The target is the transcription factor CBF/NF-Y/archaeal histone domain-containing protein from Lymphocystivirus.

Target sequence: MSETIIPNASLVKQLAHGVNLTFKDYGKAKIGSDCISIIYPCLNKYMQDVTTLIQCVMKFSDKTTIDSKVLAIFGMEYVINDKKKKIKIDGKKNAILPKNMGNSDFFGISREACFRTFKHFVTDNYRYTVEAKEMIAFAVCNFVTIVGQTAALKTMNDKRKIVTMEDIKYAIQHNK

Starting minibinder: MSEEELFESFSIAFPIEYRFMKARGMTDEEIVETVRSWLEPVLEDADEDVIEELVERMKKIIS

The predicted pose of the binder on its target:
């Protein structure tokens, strides 16, 4: 189960991105070496749950290509809008990734590793658009980032500067 | 594939996405409207009661 589809270093980099979003001026965060063993099962659970839903949707819609329309619920977290704009998700429009998302420092995990993680739980053969692969990469990276942000909040509230496995466990309960 | 399998998979996956949408500052009403606008085009060929059941499950999870 914990096959290294995602290298440990990439996962730590992504987690650190989330931790640093919370820490900001509090100080330079350190991440305990045992944090990774908790994050992999949770990421796999998230991917399993998401891919189960997406495959049910694909079967009901009788589709063979996973595109941005099918994945658009994740796109609400990718699109950078001002406060007054909402993402429209309908049959006529796809969610639009910001151009900078593909080149941004946000992605600590490679697109290929994210895609293989998603595909690990997909049982049928589908074609994937380029936009779908980008949305999958964002979904994987975003999950780890939010875990890091939440765990770091626990770390900061306890007046510590090293994120521990116990902080990750706390964040996971919060994420469900 | 059964409708119940779709309903169950939605009930399992939606809470995680709900938390992300709340973190972005979306209201519960905005979330329901947005998720419905996603369900309708992707499940266009399904009976309308399928979409309404998914919406009712979403509302129950939110409450």
């Amino acid at each position: 189960m914990s096959e290294t589809i995602i290298p440990n270093a990439s996962l730590v980099k992504q987690l650190a991105h989330g931790v640093n979003l919370t820490f900001k001026d509090y100080g330079k965060a350190k991440i305990g070496s045992d944090c990774i063993s908790i994050i992999y099962p949770c990421l796999n659970k998230y991917m399993q749950d998401v891919t189960t839903l997406i495959q049910c949707v694909m079967k009901f819609s009788d589709k063979t290509t996973i595109d941005s329309k099918v994945l658009a619920i994740f796109g609400m977290e990718y699109v950078i809008n001002d406060k007054k704009k909402k993402i429209k998700i309908d049959g006529k429009k796809n969610a639009i990734l910001p151009k900078n998302m593909g080149n941004s420092d946000f992605f600590g995990i490679s697109r290929e590793a994210c895609f293989r993680t998603f595909k690990h739980f997909v049982t049928d053969n589908y074609r994937y658009t380029v936009e779908a692969k980008e949305m999958i990469a964002f979904a994987v990276c975003n999950f780890v980032t939010i875990v890091g942000q939440t765990a770091a909040l626990k770390t900061m509230n306890d007046k510590r500067k090293i994120v521990t496995m116990e902080d990750i466990k706390y964040a996971i309960q919060h994420n469900k | 594939m059964s409708e119940e399998e779709l309903f169950e998979s939605f009930s399992i996956a939606f809470p995680i996405e709900y938390r992300f949408m709340k973190a972005r500052g979306m209201t519960d009403e905005e979330i329901v409207e947005t998720v419905r606008s996603w369900l309708e085009p992707v499940l266009e060929d399904a009976d309308e009661d399928v979409i309404e059941e998914l919406v009712e499950r979403m509302k129950k999870i939110i409450s």

All structures here are computed, and each mutation's effect comes from comparing scores of modelled interfaces, so nothing is measured.

What happens when the binder's first residue is changed by M1I?

Prediction: The score is essentially unchanged. Isoleucine lies against target C56, K59 and F60 just as methionine does, suggesting that either nonpolar side chain can cover this patch. The starting design remains the reference, which is replaced only when a variant is superior.

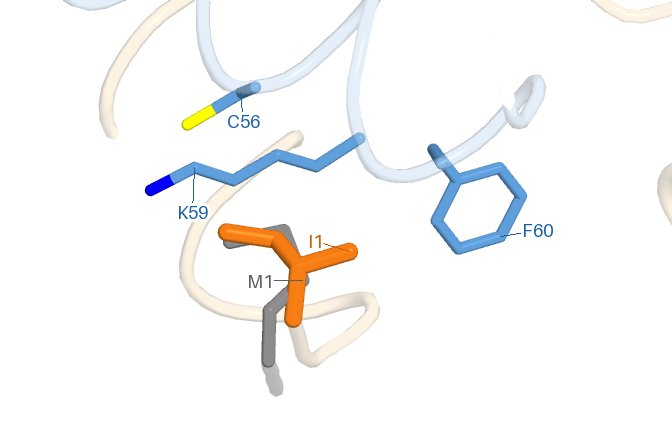
M1I beside target C56, K59 and F60, with the old side chain gray, the new one orange and target residues blue. Throughout, dashed lines are the polar contacts of just the one model drawn; the text counts only contacts that most of the models share.

How does S37G, in the binder's second helix, compare with the reference?

Prediction: It is superior by the score. Serine only grazes target I89, and glycine has no steady contact. The binder shifts, its R19 gaining a hydrogen bond to the backbone of target N175 and its P41 leaving target D90. The benefit may come indirectly from this repositioning. S37G becomes the reference.

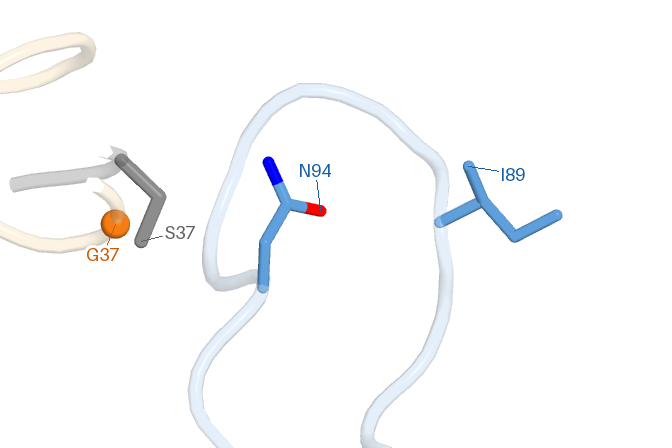
S37G with target I89 and N94.

What does S9F do in the binder's first helix?

Prediction: It is expected to destabilize the complex greatly. Serine rests against target T52 and L53, whereas the phenylalanine variant has no reliable placement. The ring may be too large for the space, though there are no trustworthy contacts to confirm this.

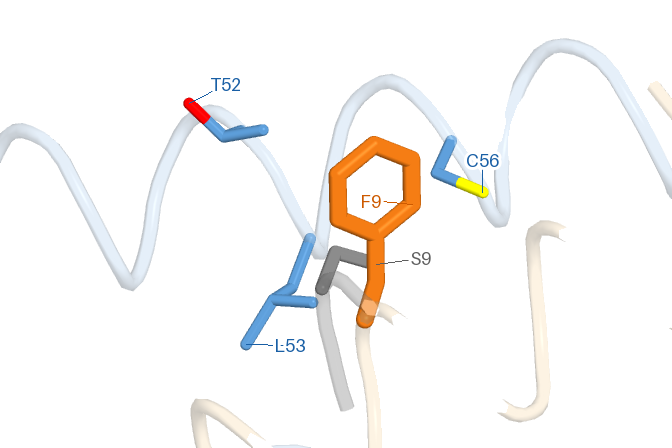
S9F with target T52, L53 and C56.

What follows from reversing a charge in the first helix with R24E?

Prediction: The variant is far inferior by the score. Arginine's hydrogen bond to target N142 gives way to glutamate packing against target P98. As the binder moves, its W38 loses target L53 and V70, and its L43 loses target F60. A shorter, acidic side chain apparently cannot take over arginine's role as a hydrogen-bond donor.

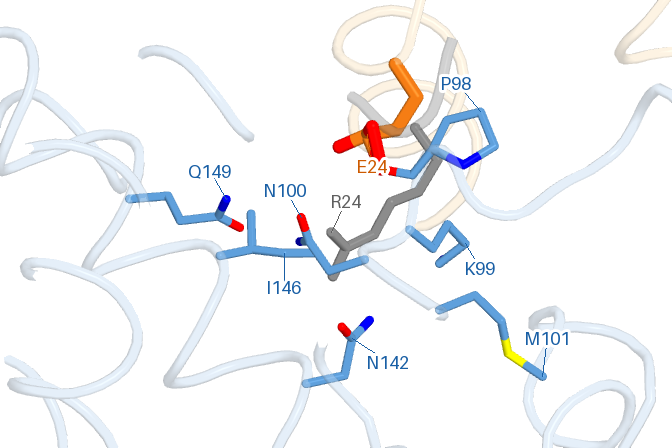
R24E with target P98, N142 and I146.

How does the first helix respond to E17Y?

Prediction: A large destabilization of the complex is computed. Glutamate hydrogen-bonds to target Y46 and packs against it and target I73. Tyrosine keeps I73 and reaches target V50 but gives up Y46, while binder R24 picks up target Y78. The added packing seems a poor exchange for the polar link.

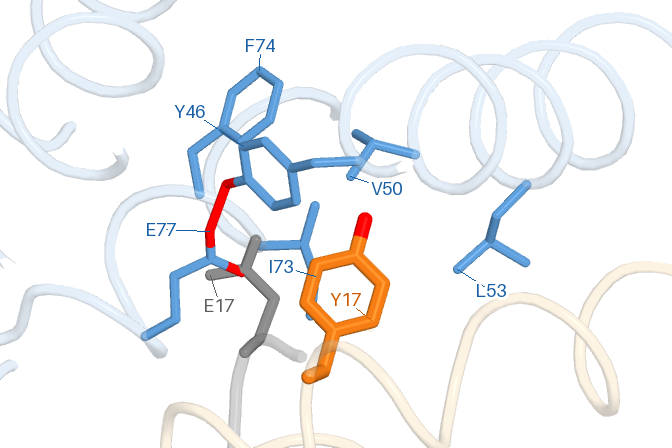
E17Y with target Y46, V50 and I73.

What is the effect of placing a ring in the first helix with R24F?

Prediction: By the score, this is much inferior. Phenylalanine packs against target I146 but cannot hydrogen-bond to target N142. In the shifted pose, binder W38 gains target G75 and Y78 but loses L53 and its hydrogen bond to the K69 backbone. Binder R19 also loses its bond to the target N175 backbone. Nonpolar contact does not appear to replace these polar links.

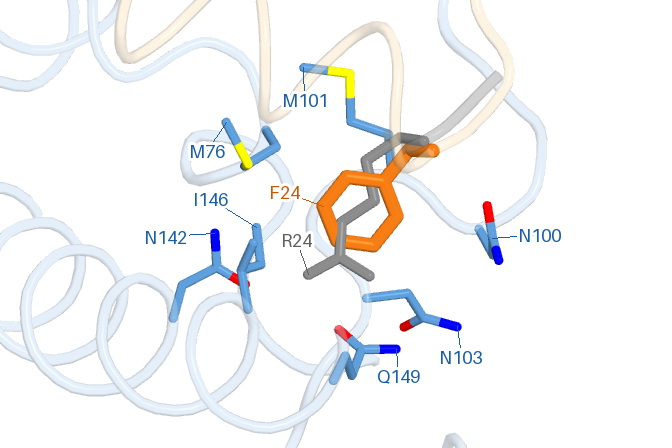
R24F with target N142, I146 and Q149.

How does V42E, in the second helix, fare?

Prediction: It is predicted to destabilize the complex severely. Valine sits against target V57 and K69, and with glutamate no dependable pose emerges. Although the lysine could pair with an acid, the cost of putting a charge against V57 plausibly dominates.

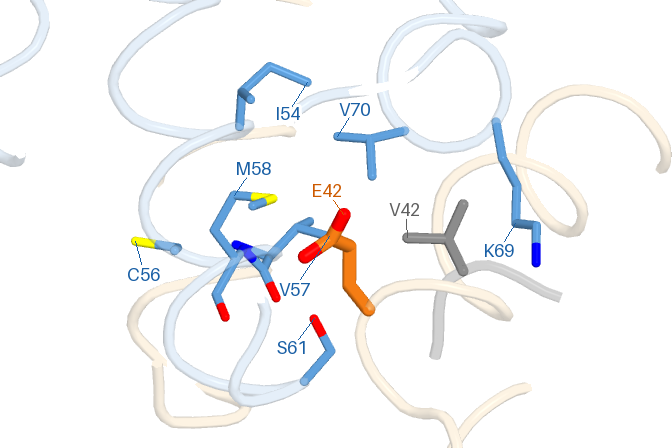
V42E overlaid on the reference pose, with target V57, K69 and V70.

What comes of V50T in the binder's third helix?

Prediction: The score puts it far below the reference. Binder V50 touches target F60, and the threonine variant cannot be placed with confidence. Threonine has nearly the same shape, with a hydroxyl replacing one methyl, so polarity is the likely problem, either against F60 or within the binder's own fold.

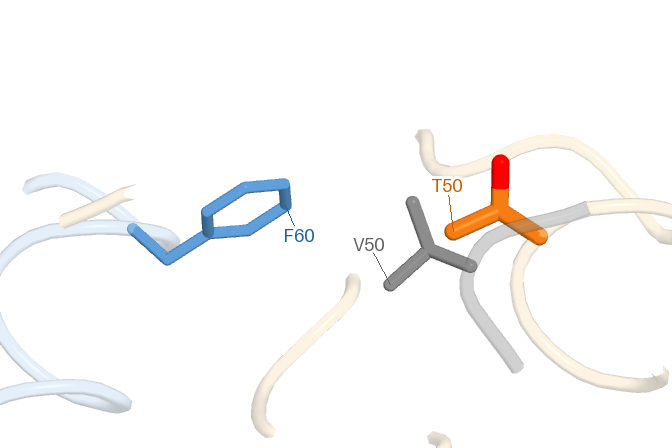
V50T overlaid on the reference pose, with target F60.

What does L6Y change in the first helix?

Prediction: The modelled complex is strongly destabilized. Leucine fits against target C56 and F60, while tyrosine leaves the binder's position uncertain. A longer, rigid side chain with a polar tip may not fit this nonpolar patch.

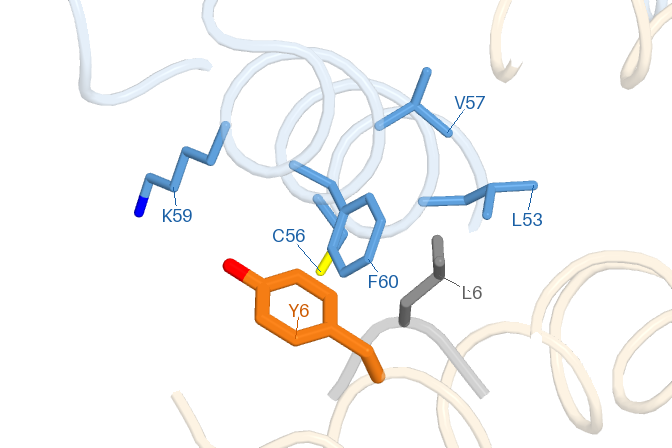
L6Y overlaid on the reference pose, with target C56, K59 and F60.

How does F10L, also in the first helix, affect the complex?

Prediction: It is markedly inferior by the score. Phenylalanine packs against target L53, but leucine yields no convincing pose. Being hydrophobic seems insufficient here, and the ring's size or flat shape may be needed.

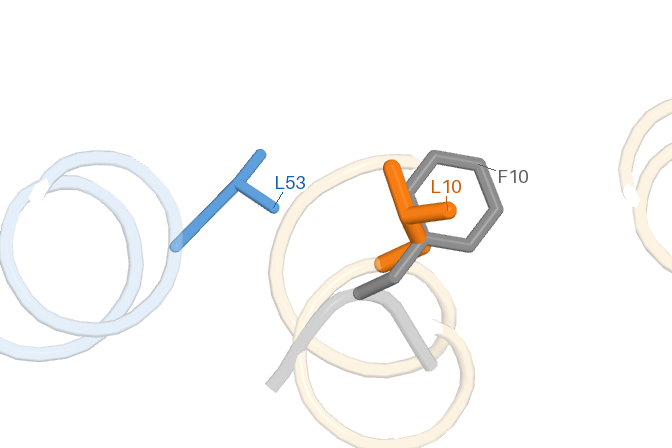
F10L with target L53.

What results from enlarging a first-helix side chain with I16F?

Prediction: The variant is about level with the reference, which is kept. Isoleucine touches target Y46, and phenylalanine adds target D49 and F143, while binder W38 loses target L53. There appears to be room for a ring, but its extra contacts bring no net gain.

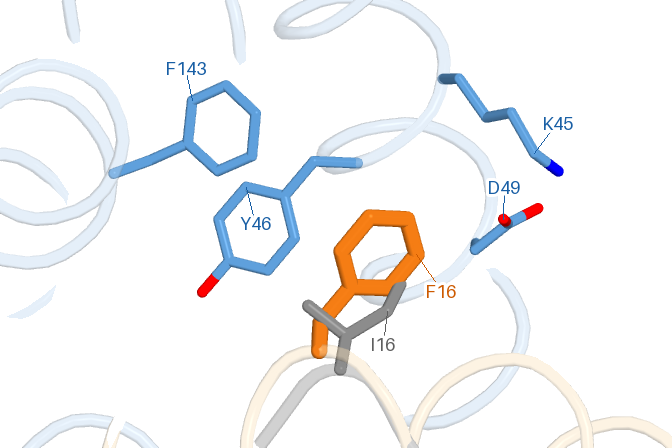
I16F with target Y46, D49 and F143.

Where does R24L, in the first helix, stand against the reference?

Prediction: It is inferior by the score. Leucine forms no lasting target contact in place of the hydrogen bond to N142, the pose moves, and binder W38 loses its packing on target V70. The penalty is smaller than with glutamate or phenylalanine, but all three remove the same hydrogen bond, which suggests that it helps position this reference.

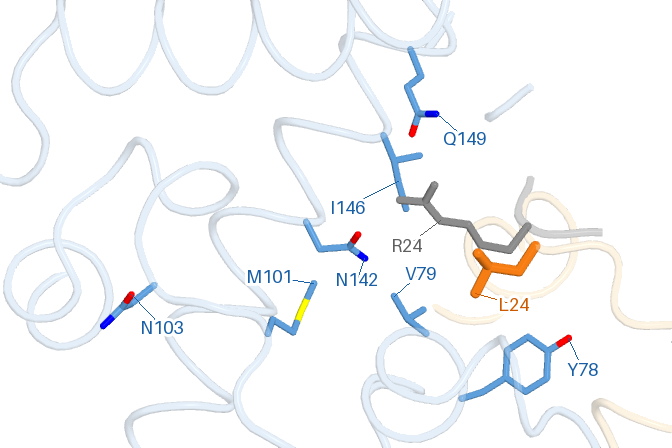
R24L with target N142, I146 and Q149.

What happens with E40N in the second helix?

Prediction: It is expected to destabilize the complex substantially. Neither side chain holds a steady target contact, yet the binder shifts, and its W38 loses packing on target L53 and V70 along with its hydrogen bond to the V70 backbone. Local contacts do not explain this, though asparagine's weaker preference for helices could contribute.

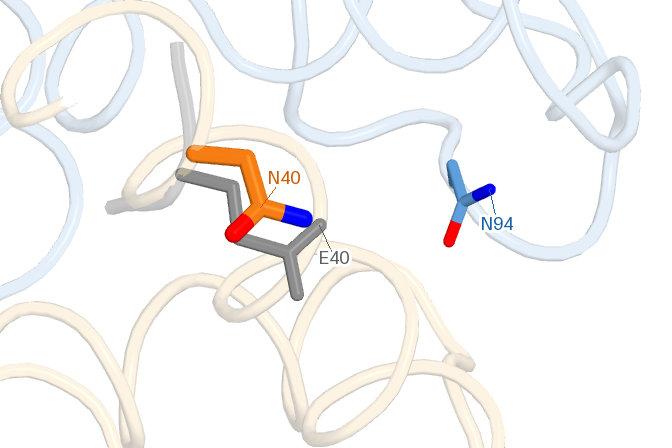
E40N with target N94.

How does A46L fare in the loop after the binder's second helix?

Prediction: The score ranks it as far inferior. Both alanine and leucine touch target F60, but the pose changes, separating binder E17, R19 and W38 from their packing partners, target I73, N175 and L53 respectively. The added bulk may lever the binder away from distant contacts.

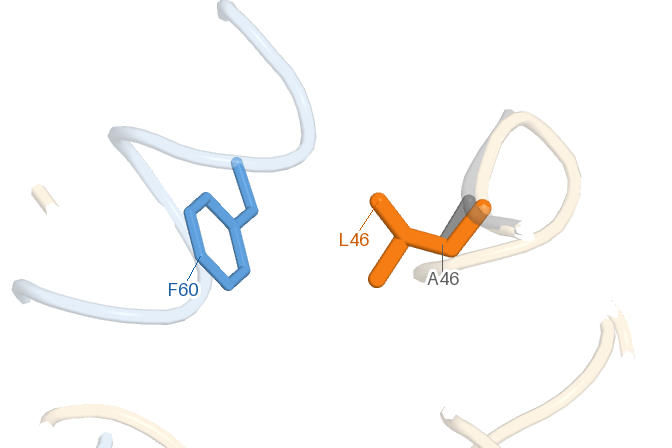
A46L with target F60.

What does adding a hydroxyl through F20Y do in the first helix?

Prediction: A major destabilization of the complex is predicted. Phenylalanine nests among target Y46, F143 and I146, whereas tyrosine retains only the last two. The binder moves, and its W38 loses packing on target L53 and V70. This largely nonpolar site probably accommodates the hydroxyl poorly.

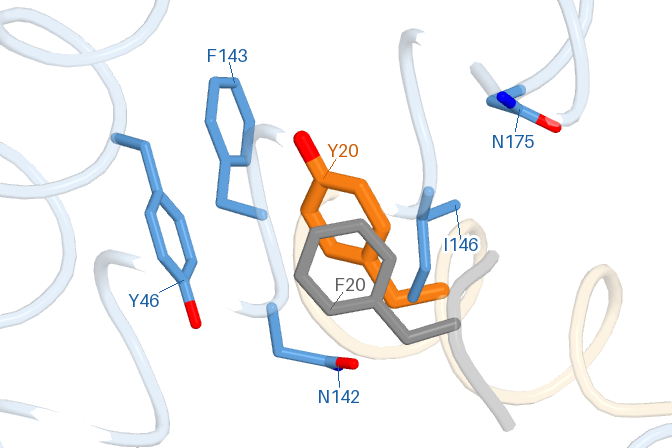
F20Y with target Y46, F143 and I146.

How does S9Y, in the first helix, compare?

Prediction: It is greatly inferior by the score. Tyrosine keeps serine's contacts with target T52 and L53 and adds C56, while binder W38 loses L53. Since both aromatic replacements fare badly, this position probably needs a small side chain.

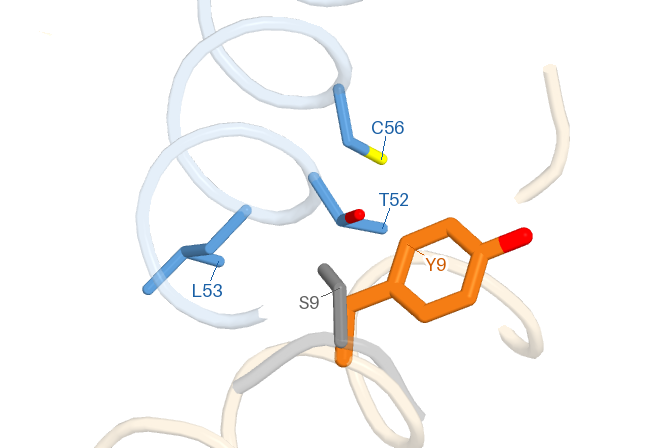
S9Y with target T52, L53 and C56.

What is the outcome of F10V in the first helix?

Prediction: The complex is computed to be much less stable. Valine still reaches target L53, but binder W38 loses packing on target V70 and binder L43 leaves target F60. Taken with F10L, this suggests that the full ring supports the surrounding packing in a way smaller side chains cannot.

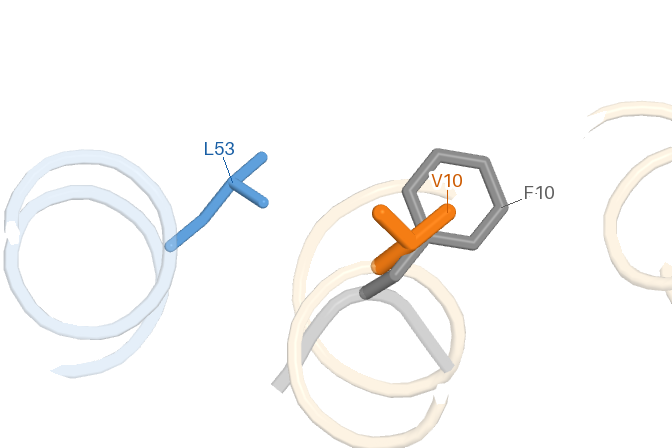
F10V with target L53.

What does shortening a first-helix side chain by E3D do?

Prediction: The score hardly moves, and the reference stays. Glutamate lies against target F60, which aspartate only brushes, and binder W38 loses its packing on target V70. Neither contact seems essential in this setting.

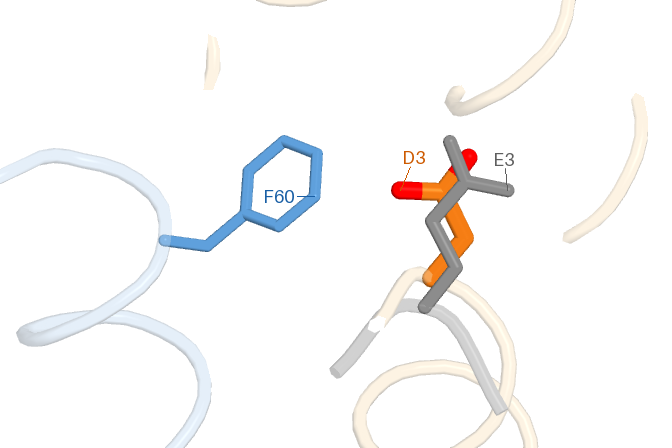
E3D with target F60.

What is the effect of P41N in the second helix?

Prediction: It is predicted to stabilize the complex. Proline makes only glancing contact with target K69, whereas asparagine packs against that lysine and hydrogen-bonds to it through the binder's backbone. Binder E44 gains a salt bridge to K69 too, although binder W38 loses packing on target V70. Removing proline's ring may let this stretch settle around the lysine. The variant becomes the reference.

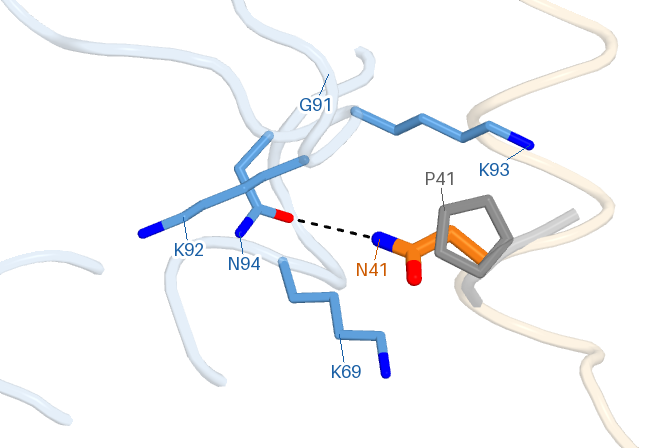
P41N with target K69, K92 and K93.

The best design overall is S37G/P41N, which is far superior to the start by the score.

Final sequence: MSEEELFESFSIAFPIEYRFMKARGMTDEEIVETVRGWLENVLEDADEDVIEELVERMKKIIS

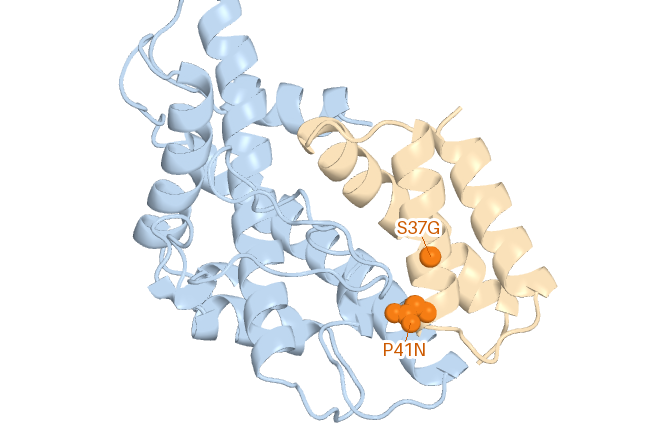
The whole final complex, with the target pale blue, the binder pale orange and the side chains changed from the start as orange spheres.

For this target, the predictions favor closely fitted nonpolar side chains over its L53, C56, V57 and F60. On the binder, that means leucine at 6, a full aromatic ring at 10, and valine at 42 and 50, with small residues at 9 and 46. Binder F20 suits the patch formed by target Y46, F143 and I146. Binder positions 1, 3 and 16 tolerate the substitutions tried.

The favored polar links run from binder E17 to target Y46, from binder W38 to the backbone of target K69 and V70, and from binder N41 and E44 to target K69. Glycine is preferred to serine at binder position 37. Binder E40 is worth keeping despite having no steady contact, and so is R24, although its bond to target N142 is absent from the final model.

The predictions argue against extra bulk at binder positions 6, 9 and 46, a smaller side chain at 10, tyrosine at 17, and added polarity at 20, 42 or 50. They also discourage adding contacts for their own sake, since a larger side chain can touch more of the target while the design scores no better, or far worse.